Engineer: The target is a polyprenyl synthetase from Xanthomonadaceae, possibly just one domain: MDIEALLGAALREAGYGQDAIGSAMPRILRILEAEDVRIEMGRDLSRKEREYVRLQLELGLSVREVVAGLKSR

The starting design is an antibody Fv: VH: QVQLQQSGPRLVRPSQTLSLTCAISGDSVSRSYTLWSWIRQSPSRGLEWLGRTYYLDQWYNDYAVSVKSRITVNPDTSRNQFTLQLNSVTPEDTALYYCARAYLGDDDSGLTFDYWGQGTLVTVSS VL: QSALTQPASVSGSPGQSITISCTGTSSDIGRRNFVSWYQQHPDKAPKVLLYEVSQRPSGVSSRFSGSKSGNTASLTISGLQAEDQADYHCSSVGEGGTIVFGGGTKLTVL

In silico complex, binder last:
């Protein structure tokens, strides 16, 4: 079971409607992915690096792609 | 009110460079979380995103794979505009070219093009 | 060749519901919930109908709804009206944050 399906089920169990879950899920997943980027980098990110990560995830890049981009800067 | 005004030649010969300009009013080309794109449209291919420029801590570009070897999108902060250069054009580059904005500053916004230029029909022909 | 596949045309009568499909791959539509739909009337630029699969911007009628299953997204228009006659385009995000569009669907309201 992927993380999106697990989170969706948990939110439905908590009583959230499908529209609310659909609206929030993309933002929740991007927050989790941003934390995965930080963990893979092995250090805290600067404010500018966090802005870069946020935007690249919003553009649809994977965690792996974002990490590679940070390392090549 | 954001407005995008396009300019540039409508006829370009094969092998030459297609150049278009998109002037911005009511917004800034360097505004955070704002993407400035070129999109073209033809009857045979429909809408085709070509590339974008945007500013964070520096300028970034992303380009469609199909044109990546020939395209440049440049901002011009002093004139508040951005340009398209497409090198080595062929008749297959004949299309209606649009510039467009995508704003990602709100949590509820998606990656969508909310403002478009008026369109420029560019013909590539001998 | 568009990256996403849409039917070339669909038609319906006033009051009916129609659905337009948009099929991609695991690298775009199947990858994330980055699907948008645009309406385009003749001689006009496209206008956003839906983003992130099913979200409606302010001012877009609730007659427009969207969904996704696997690599296929769908736009459903209920209660068809004459003003819905237009071209409809889907888009998604491919690898490296690139934007991909469908080939477009011409909707005729009979």
């Amino acid at each position: 079971m992927d993380i999106e399906a697990l989170l969706g089920a948990a939110l439905r169990e908590a009583g959230y409607g499908q529209d609310a879950i659909g609206s929030a899920m993309p933002r929740i997943l991007r927050i989790l992915e941003a934390e995965d980027v930080r963990i893979e980098m092995g250090r805290d990110l600067s404010r500018k690096e966090r802005e870069y990560v946020r935007l690249q995830l919003e553009l649809g890049l994977s965690v792996r792609e974002v990490v590679a981009g940070l390392k090549s800067r | 009110q954001v407005q995008l005004q396009q300019s540039g030649p409508r006829l370009v010969r094969p092998s030459q460079t297609l150049s278009l300009t998109c002037a911005i009013s009511g917004d800034s080309v360097s505004r955070s979380y704002t993407l400035w794109s070129w999109i073209r449209q033809s009857p045979s291919r429909g809408l085709e995103w070509l590339g974008r420029t945007y500013y964070l801590d520096q300028w970034y570009n992303d380009y469609a794979v199909s044109v990546k070897s020939r395209i440049t999108v440049n901002p011009d902060t002093s004139r508040n505009q951005f340009t398209l250069q497409l090198n080595s054009v062929t008749p297959e580059d004949t299309a209606l070219y649009y510039c467009a904005r995508a704003y990602l500053g709100d949590d509820d916004s998606g990656l969508t093009f909310d403002y478009w230029g008026q369109g420029t029909l560019v013909t590539v022909s001998s | 060749q568009s990256a996403l596949t849409q039917p070339a045309s669909v038609s319906g009568s006033p009051g009916q519901s129609i659905t337009i499909s948009c099929t991609g791959t695991s690298s775009d539509i199947g990858r994330r919930n980055f699907v948008s739909w645009y309406q385009q009337h003749p001689d006009k630029a496209p206008k956003v109908l839906l983003y992130e699969v099913s979200q409606r911007p302010s001012g877009v009628s609730s007659r427009f709804s969207g969904s996704k299953s696997g690599n296929t997204a769908s736009l459903t228009i209920s209660g068809l009206q004459a003003e819905d006659q237009a071209d409809y385009h889907c888009s998604s995000v491919g690898e490296g944050g690139t934007i991909v569009f469908g080939g477009g669907t011409k909707l005729t309201v009979l």

How does it sit?

Analyst: All structures and binding outcomes here are computed predictions, not measurements. HC and LC mark the binder's heavy and light chains, each numbered sequentially.

HC CDR2 lies along the target's helical stretch from K48 to L59, and HC L35, R52, Y54 and L111 gather around target L59. HC CDR3 reaches target R27, while LC CDR1 meets the loop at target G60 and L61.

Engineer: Tell me what LC R32Y does to affinity.

Analyst: It lowers predicted affinity. The CDR1 arginine forms a salt bridge with target E33 and hydrogen bonds to the backbone of target L57 and L61. The variant has no reliable pose, but a neutral ring probably cannot replace that network.

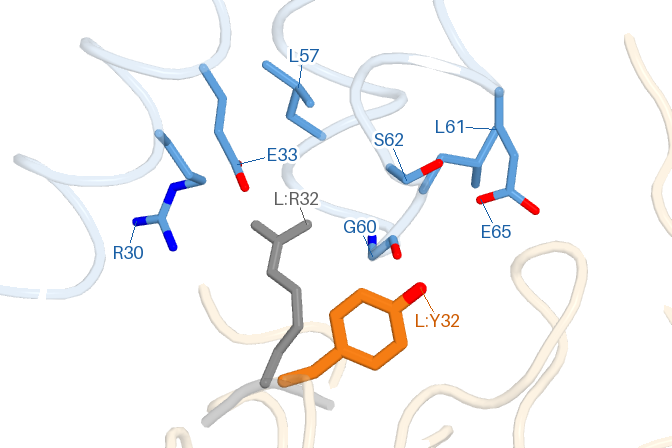
LC R32Y overlaid on the earlier pose, with the old side chain gray, the new one orange and target residues, including E33, L57 and L61, blue. Each close-up shows one of several predicted models, with close polar atoms joined by dashes; the text counts only contacts that most of the models share.

Engineer: If HC D107G were made, would binding suffer?

Analyst: Yes, it is predicted to suffer. This CDR3 aspartate rests against target R27. Glycine removes the side chain and may loosen the loop, though the variant's contacts are uncertain.

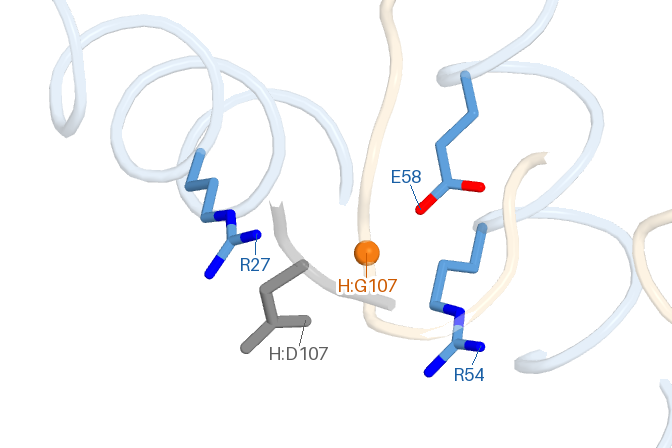
HC D107G with target R27, R54 and E58.

Engineer: Would LC D28N be a gain or a loss?

Analyst: A predicted gain, so it enters the working design. The mutation removes a negative charge from CDR1, but neither residue keeps steady contact with the target, so the contacts don't explain the improvement.

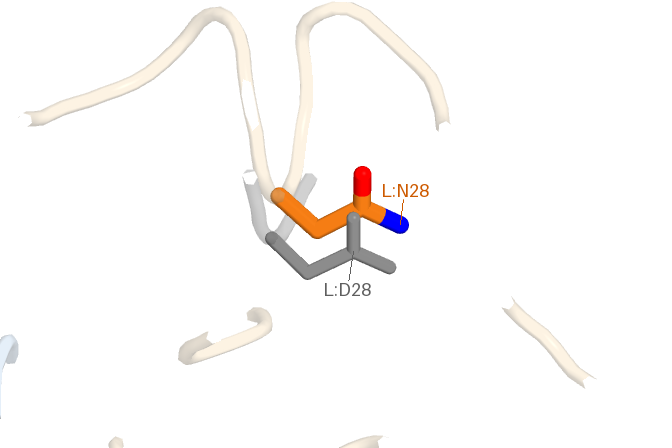
LC D28N, with no target residue near enough to draw.

Engineer: Should HC Y33L be considered a gain-of-binding variant?

Analyst: No, it loses binding in the prediction. The CDR1 tyrosine hydrogen bonds to target R54 and lies against target R54 and L55. Leucine cannot be placed confidently, but it may be a poor substitute for the broad, flat ring.

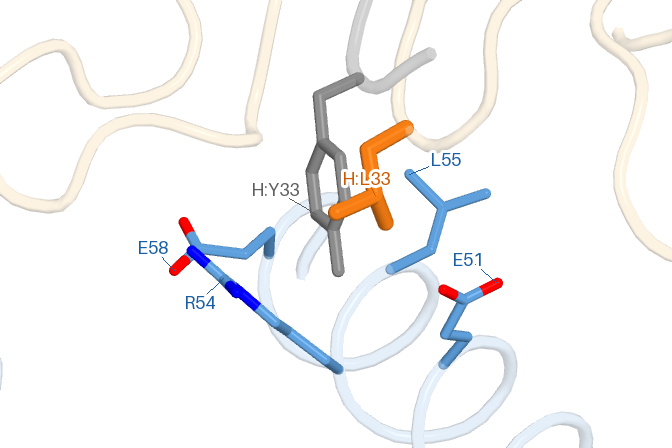
HC Y33L with target E51, R54, L55 and E58.

Engineer: Estimate whether HC A102M improves, impairs or maintains binding.

Analyst: It likely impairs it. This CDR3 alanine has no lasting target contact, and the variant's pose is uncertain, so contacts offer no explanation. Methionine's bulk might disturb the base of the loop.

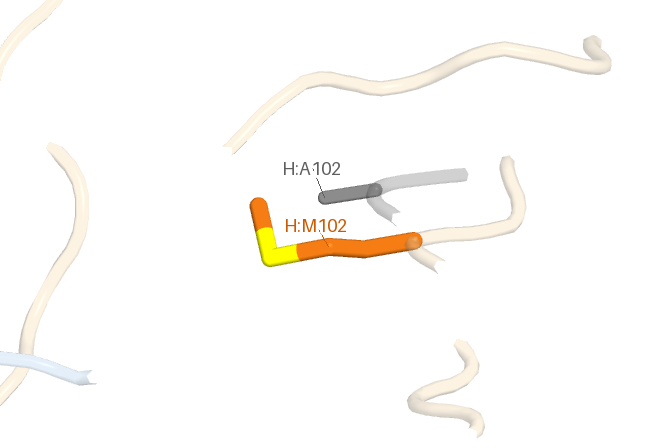
HC A102M, with no target residue within drawing range.

Engineer: Is complex formation favoured or disfavoured by LC Q55K?

Analyst: Disfavoured, as modelled. The CDR2 glutamine sits against target S23, and no dependable pose emerges with lysine. Added positive charge may be unwelcome beside a target helix carrying R27 and R30.

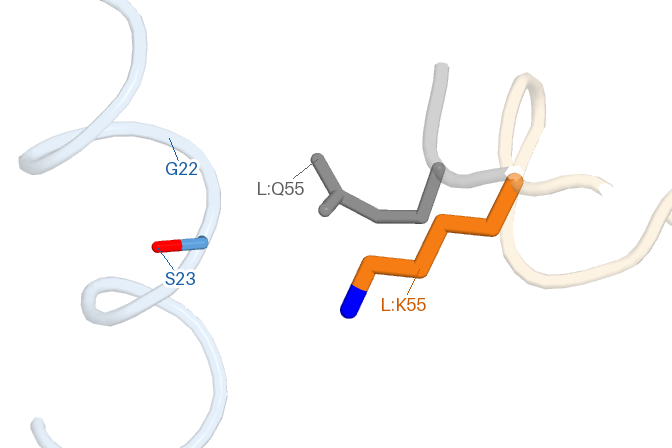
LC Q55K with target G22 and S23.

Engineer: What does HC Y54F do to affinity?

Analyst: It lowers predicted affinity sharply. This CDR2 tyrosine touches target L55 and L59 and hydrogen bonds to target Q56. The new contacts are unclear, but phenylalanine lacks only the hydroxyl, which suggests that the hydrogen bond matters greatly.

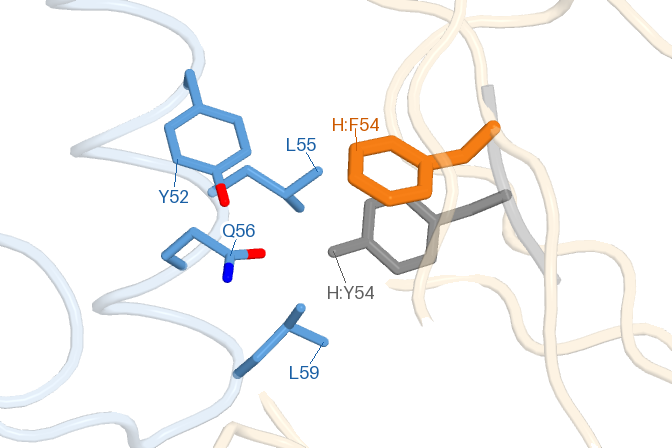
HC Y54F with target Y52, L55, Q56 and L59.

Engineer: Would binding suffer with HC Y60W?

Analyst: Yes, predicted binding suffers badly. The CDR2 tyrosine leans on target Y52 and hydrogen bonds to target R73. Tryptophan yields no trustworthy pose; being larger and lacking the hydroxyl, it probably cannot serve both partners.

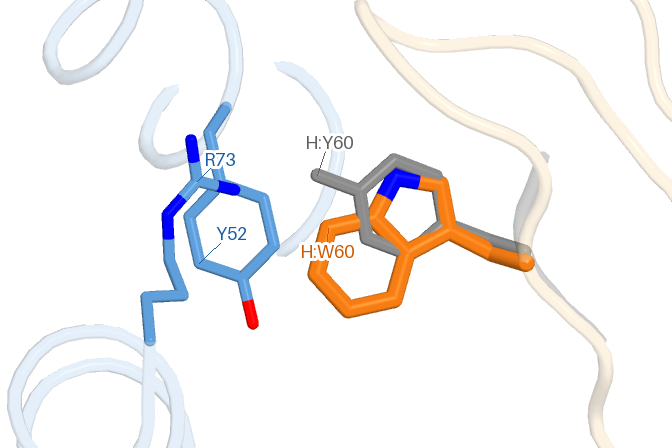
HC Y60W overlaid on the earlier pose, with target Y52 and R73.

Engineer: Is HC Y33E a gain or a loss?

Analyst: A large predicted loss. Glutamate could in principle pair with target R54, but no settled pose supports that. It gives up the ring that covers target R54 and L55, and target E51 and E58 may repel it.

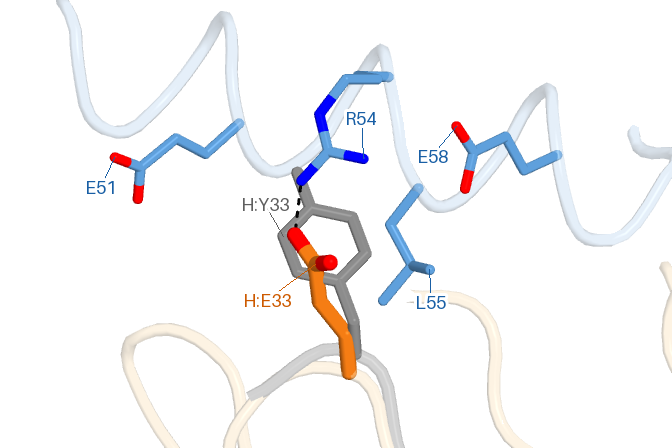
HC Y33E with target E51, R54, L55 and E58.

Engineer: Does LC R31N count as a gain-of-binding variant?

Analyst: No, computed binding falls. In the working design, this CDR1 arginine hydrogen bonds to the backbone of target G60 and forms a salt bridge with target E65. Asparagine's placement is unresolved, but it is neutral and probably too short to reach both.

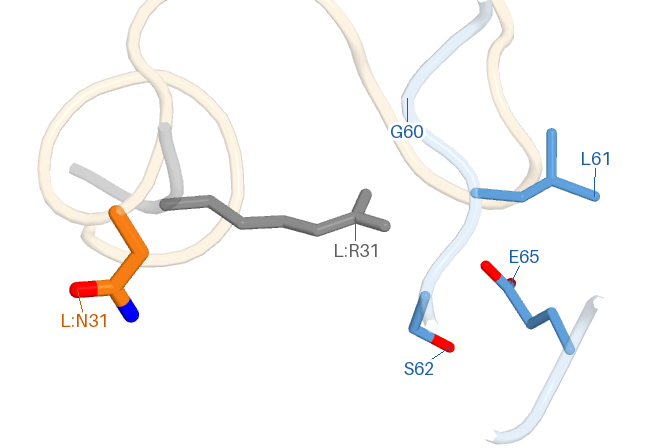
LC R31N overlaid on the earlier pose, with target G60, L61, S62 and E65.

Engineer: What is your estimate for HC Y33G?

Analyst: It likely impairs binding severely. Glycine leaves no side chain to meet target R54 and L55, and the complex cannot be modelled with confidence. Lost packing and a floppier CDR1 could both contribute.

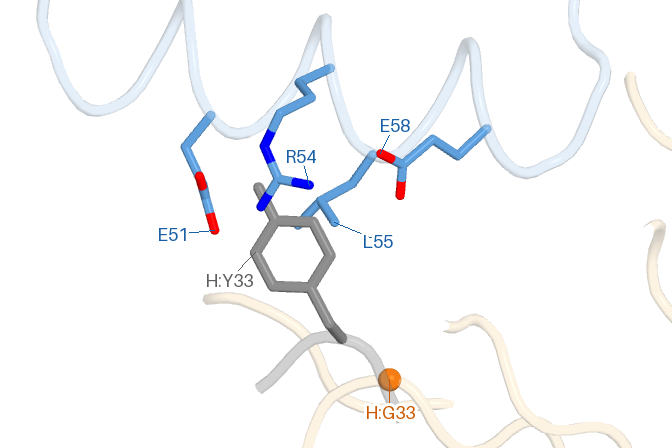
HC Y33G with target E51, R54, L55 and E58.

Engineer: Does LC R31G favour or disfavour the complex?

Analyst: It is predicted to disfavour it, and the pose is uncertain. Glycine has no side chain to offer target G60 or E65. Since asparagine also loses, arginine's reach and charge seem useful here.

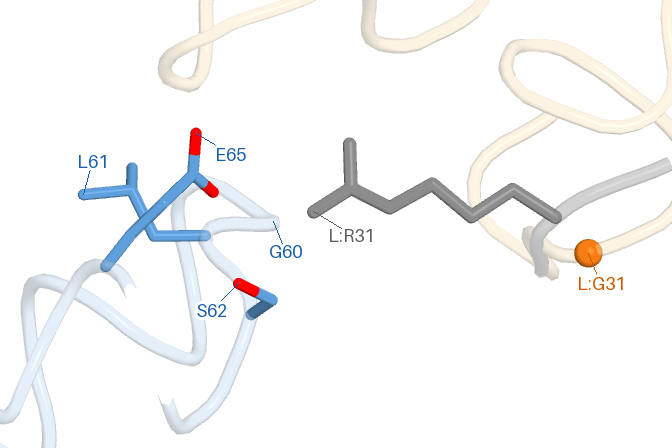
LC R31G with target G60, L61, S62 and E65.

Engineer: Tell me how HC Y54I affects affinity.

Analyst: Predicted affinity drops steeply, with no clear pose. Isoleucine is hydrophobic, like target L55 and L59, but its side chain cannot hydrogen bond to target Q56. As with phenylalanine, a greasy surface alone appears insufficient.

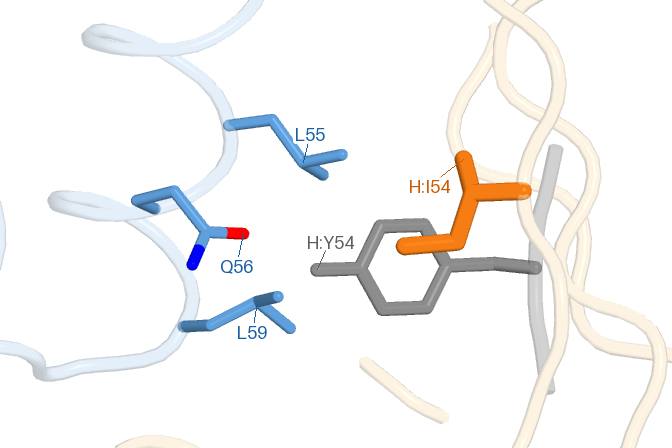
HC Y54I with target L55, Q56 and L59.

Engineer: If LC V93R were made, would binding suffer?

Analyst: No, predicted binding improves greatly, and the mutation joins LC D28N in the working design. The CDR3 valine simply rests on target G60. Arginine lies against target L59 and hydrogen bonds to the backbone of target E58 and L59. Carbonyls at a helix's end often lack partners, so a long, positive donor plausibly caps them.

The heavy chain's contacts shift too. HC Y33 loses its hydrogen bond to target R54 but gains packing against target E51. HC L35 moves from target L59 to L55, HC Y54 leaves target L59, and HC L104 meets target R54. Some of the gain may come from this resettling.

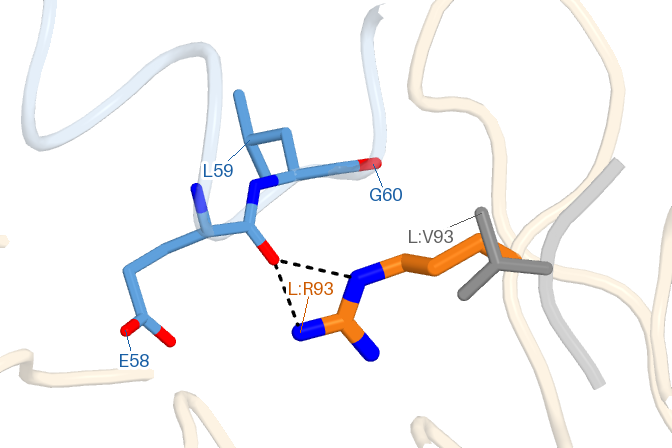
LC V93R with target E58, L59 and G60.

Engineer: Would HC L56I be a gain or a loss?

Analyst: A predicted gain, which the working design keeps. The CDR2 leucine touches target Y52 and L55. Isoleucine retains both, adds target K48 and E51, and hydrogen bonds through its backbone to that lysine. Branching nearer the backbone may seat the loop better along the helix.

Meanwhile, HC Y33 gains a backbone hydrogen bond to target E51, HC L35 regains target L59, and HC Y54 loses its packing against target L55.

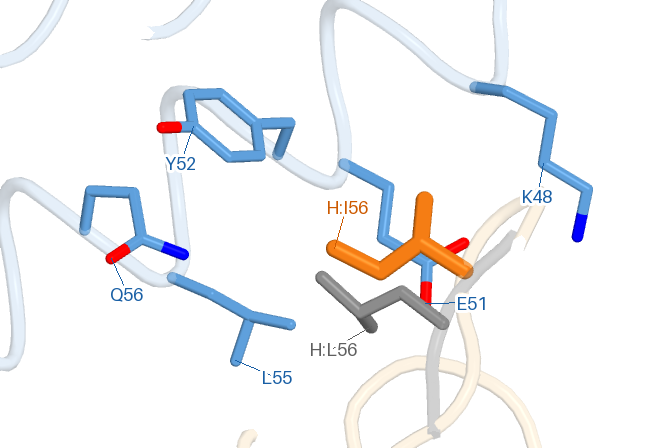
HC L56I with target K48, E51, Y52, L55 and Q56.

Engineer: Should HC G110S be considered a gain-of-binding variant?

Analyst: No, predicted binding is about the same, so the working design keeps glycine. That CDR3 residue only grazes target E58, whereas serine hydrogen bonds to it. The new bond may merely repay the cost of displacing water.

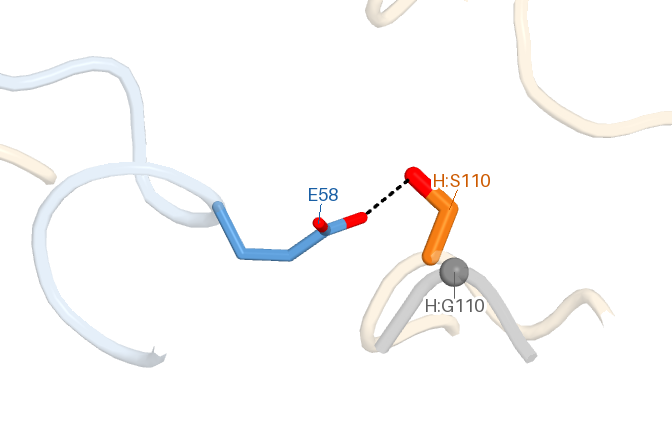
HC G110S with target E58.

Engineer: Which design is best overall?

Analyst: The one carrying LC D28N, LC V93R and HC L56I. It has a confidently modelled interface and far better predicted binding than the start: VH: QVQLQQSGPRLVRPSQTLSLTCAISGDSVSRSYTLWSWIRQSPSRGLEWLGRTYYIDQWYNDYAVSVKSRITVNPDTSRNQFTLQLNSVTPEDTALYYCARAYLGDDDSGLTFDYWGQGTLVTVSS VL: QSALTQPASVSGSPGQSITISCTGTSSNIGRRNFVSWYQQHPDKAPKVLLYEVSQRPSGVSSRFSGSKSGNTASLTISGLQAEDQADYHCSSRGEGGTIVFGGGTKLTVL

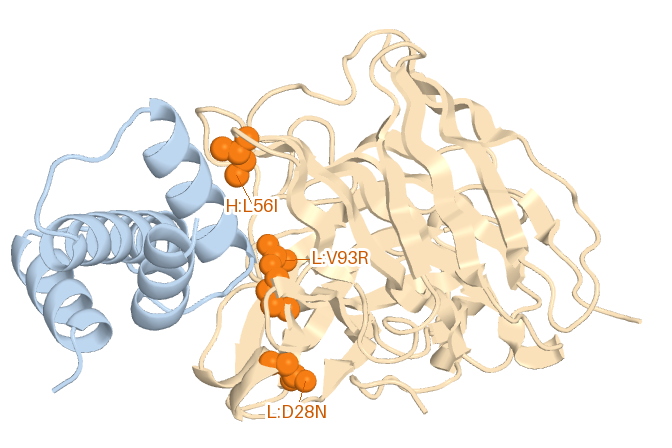
The whole final complex, with the target pale blue, the binder pale orange and side chains that differ from the start as orange spheres.

Engineer: What does this target want from a binder?

Analyst: The predictions favour hydrophobic cover over target L55 and L59, supplied by HC L35, L104 and L111, with isoleucine at HC 56 extending along the helix. Around that they favour tyrosines: HC Y33, apparently for its ring, and HC Y54 and Y60 for hydrogen bonds to target Q56 and R73.

At the helix's end, they favour arginines at LC 93 and 32, which in the final model bond to the backbone of target E58 and G60. Acidic HC D57, HC D108 and LC E52 pair with target arginines, though no variant tests them. Asparagine is preferred to aspartate at LC 28, for unclear reasons.

They argue against replacing those tyrosines, even with other aromatics at HC 54 or 60, and against shortening LC R31 or HC D107, enlarging HC A102, or putting lysine at LC 55. An extra hydrogen bond alone need not improve predicted binding.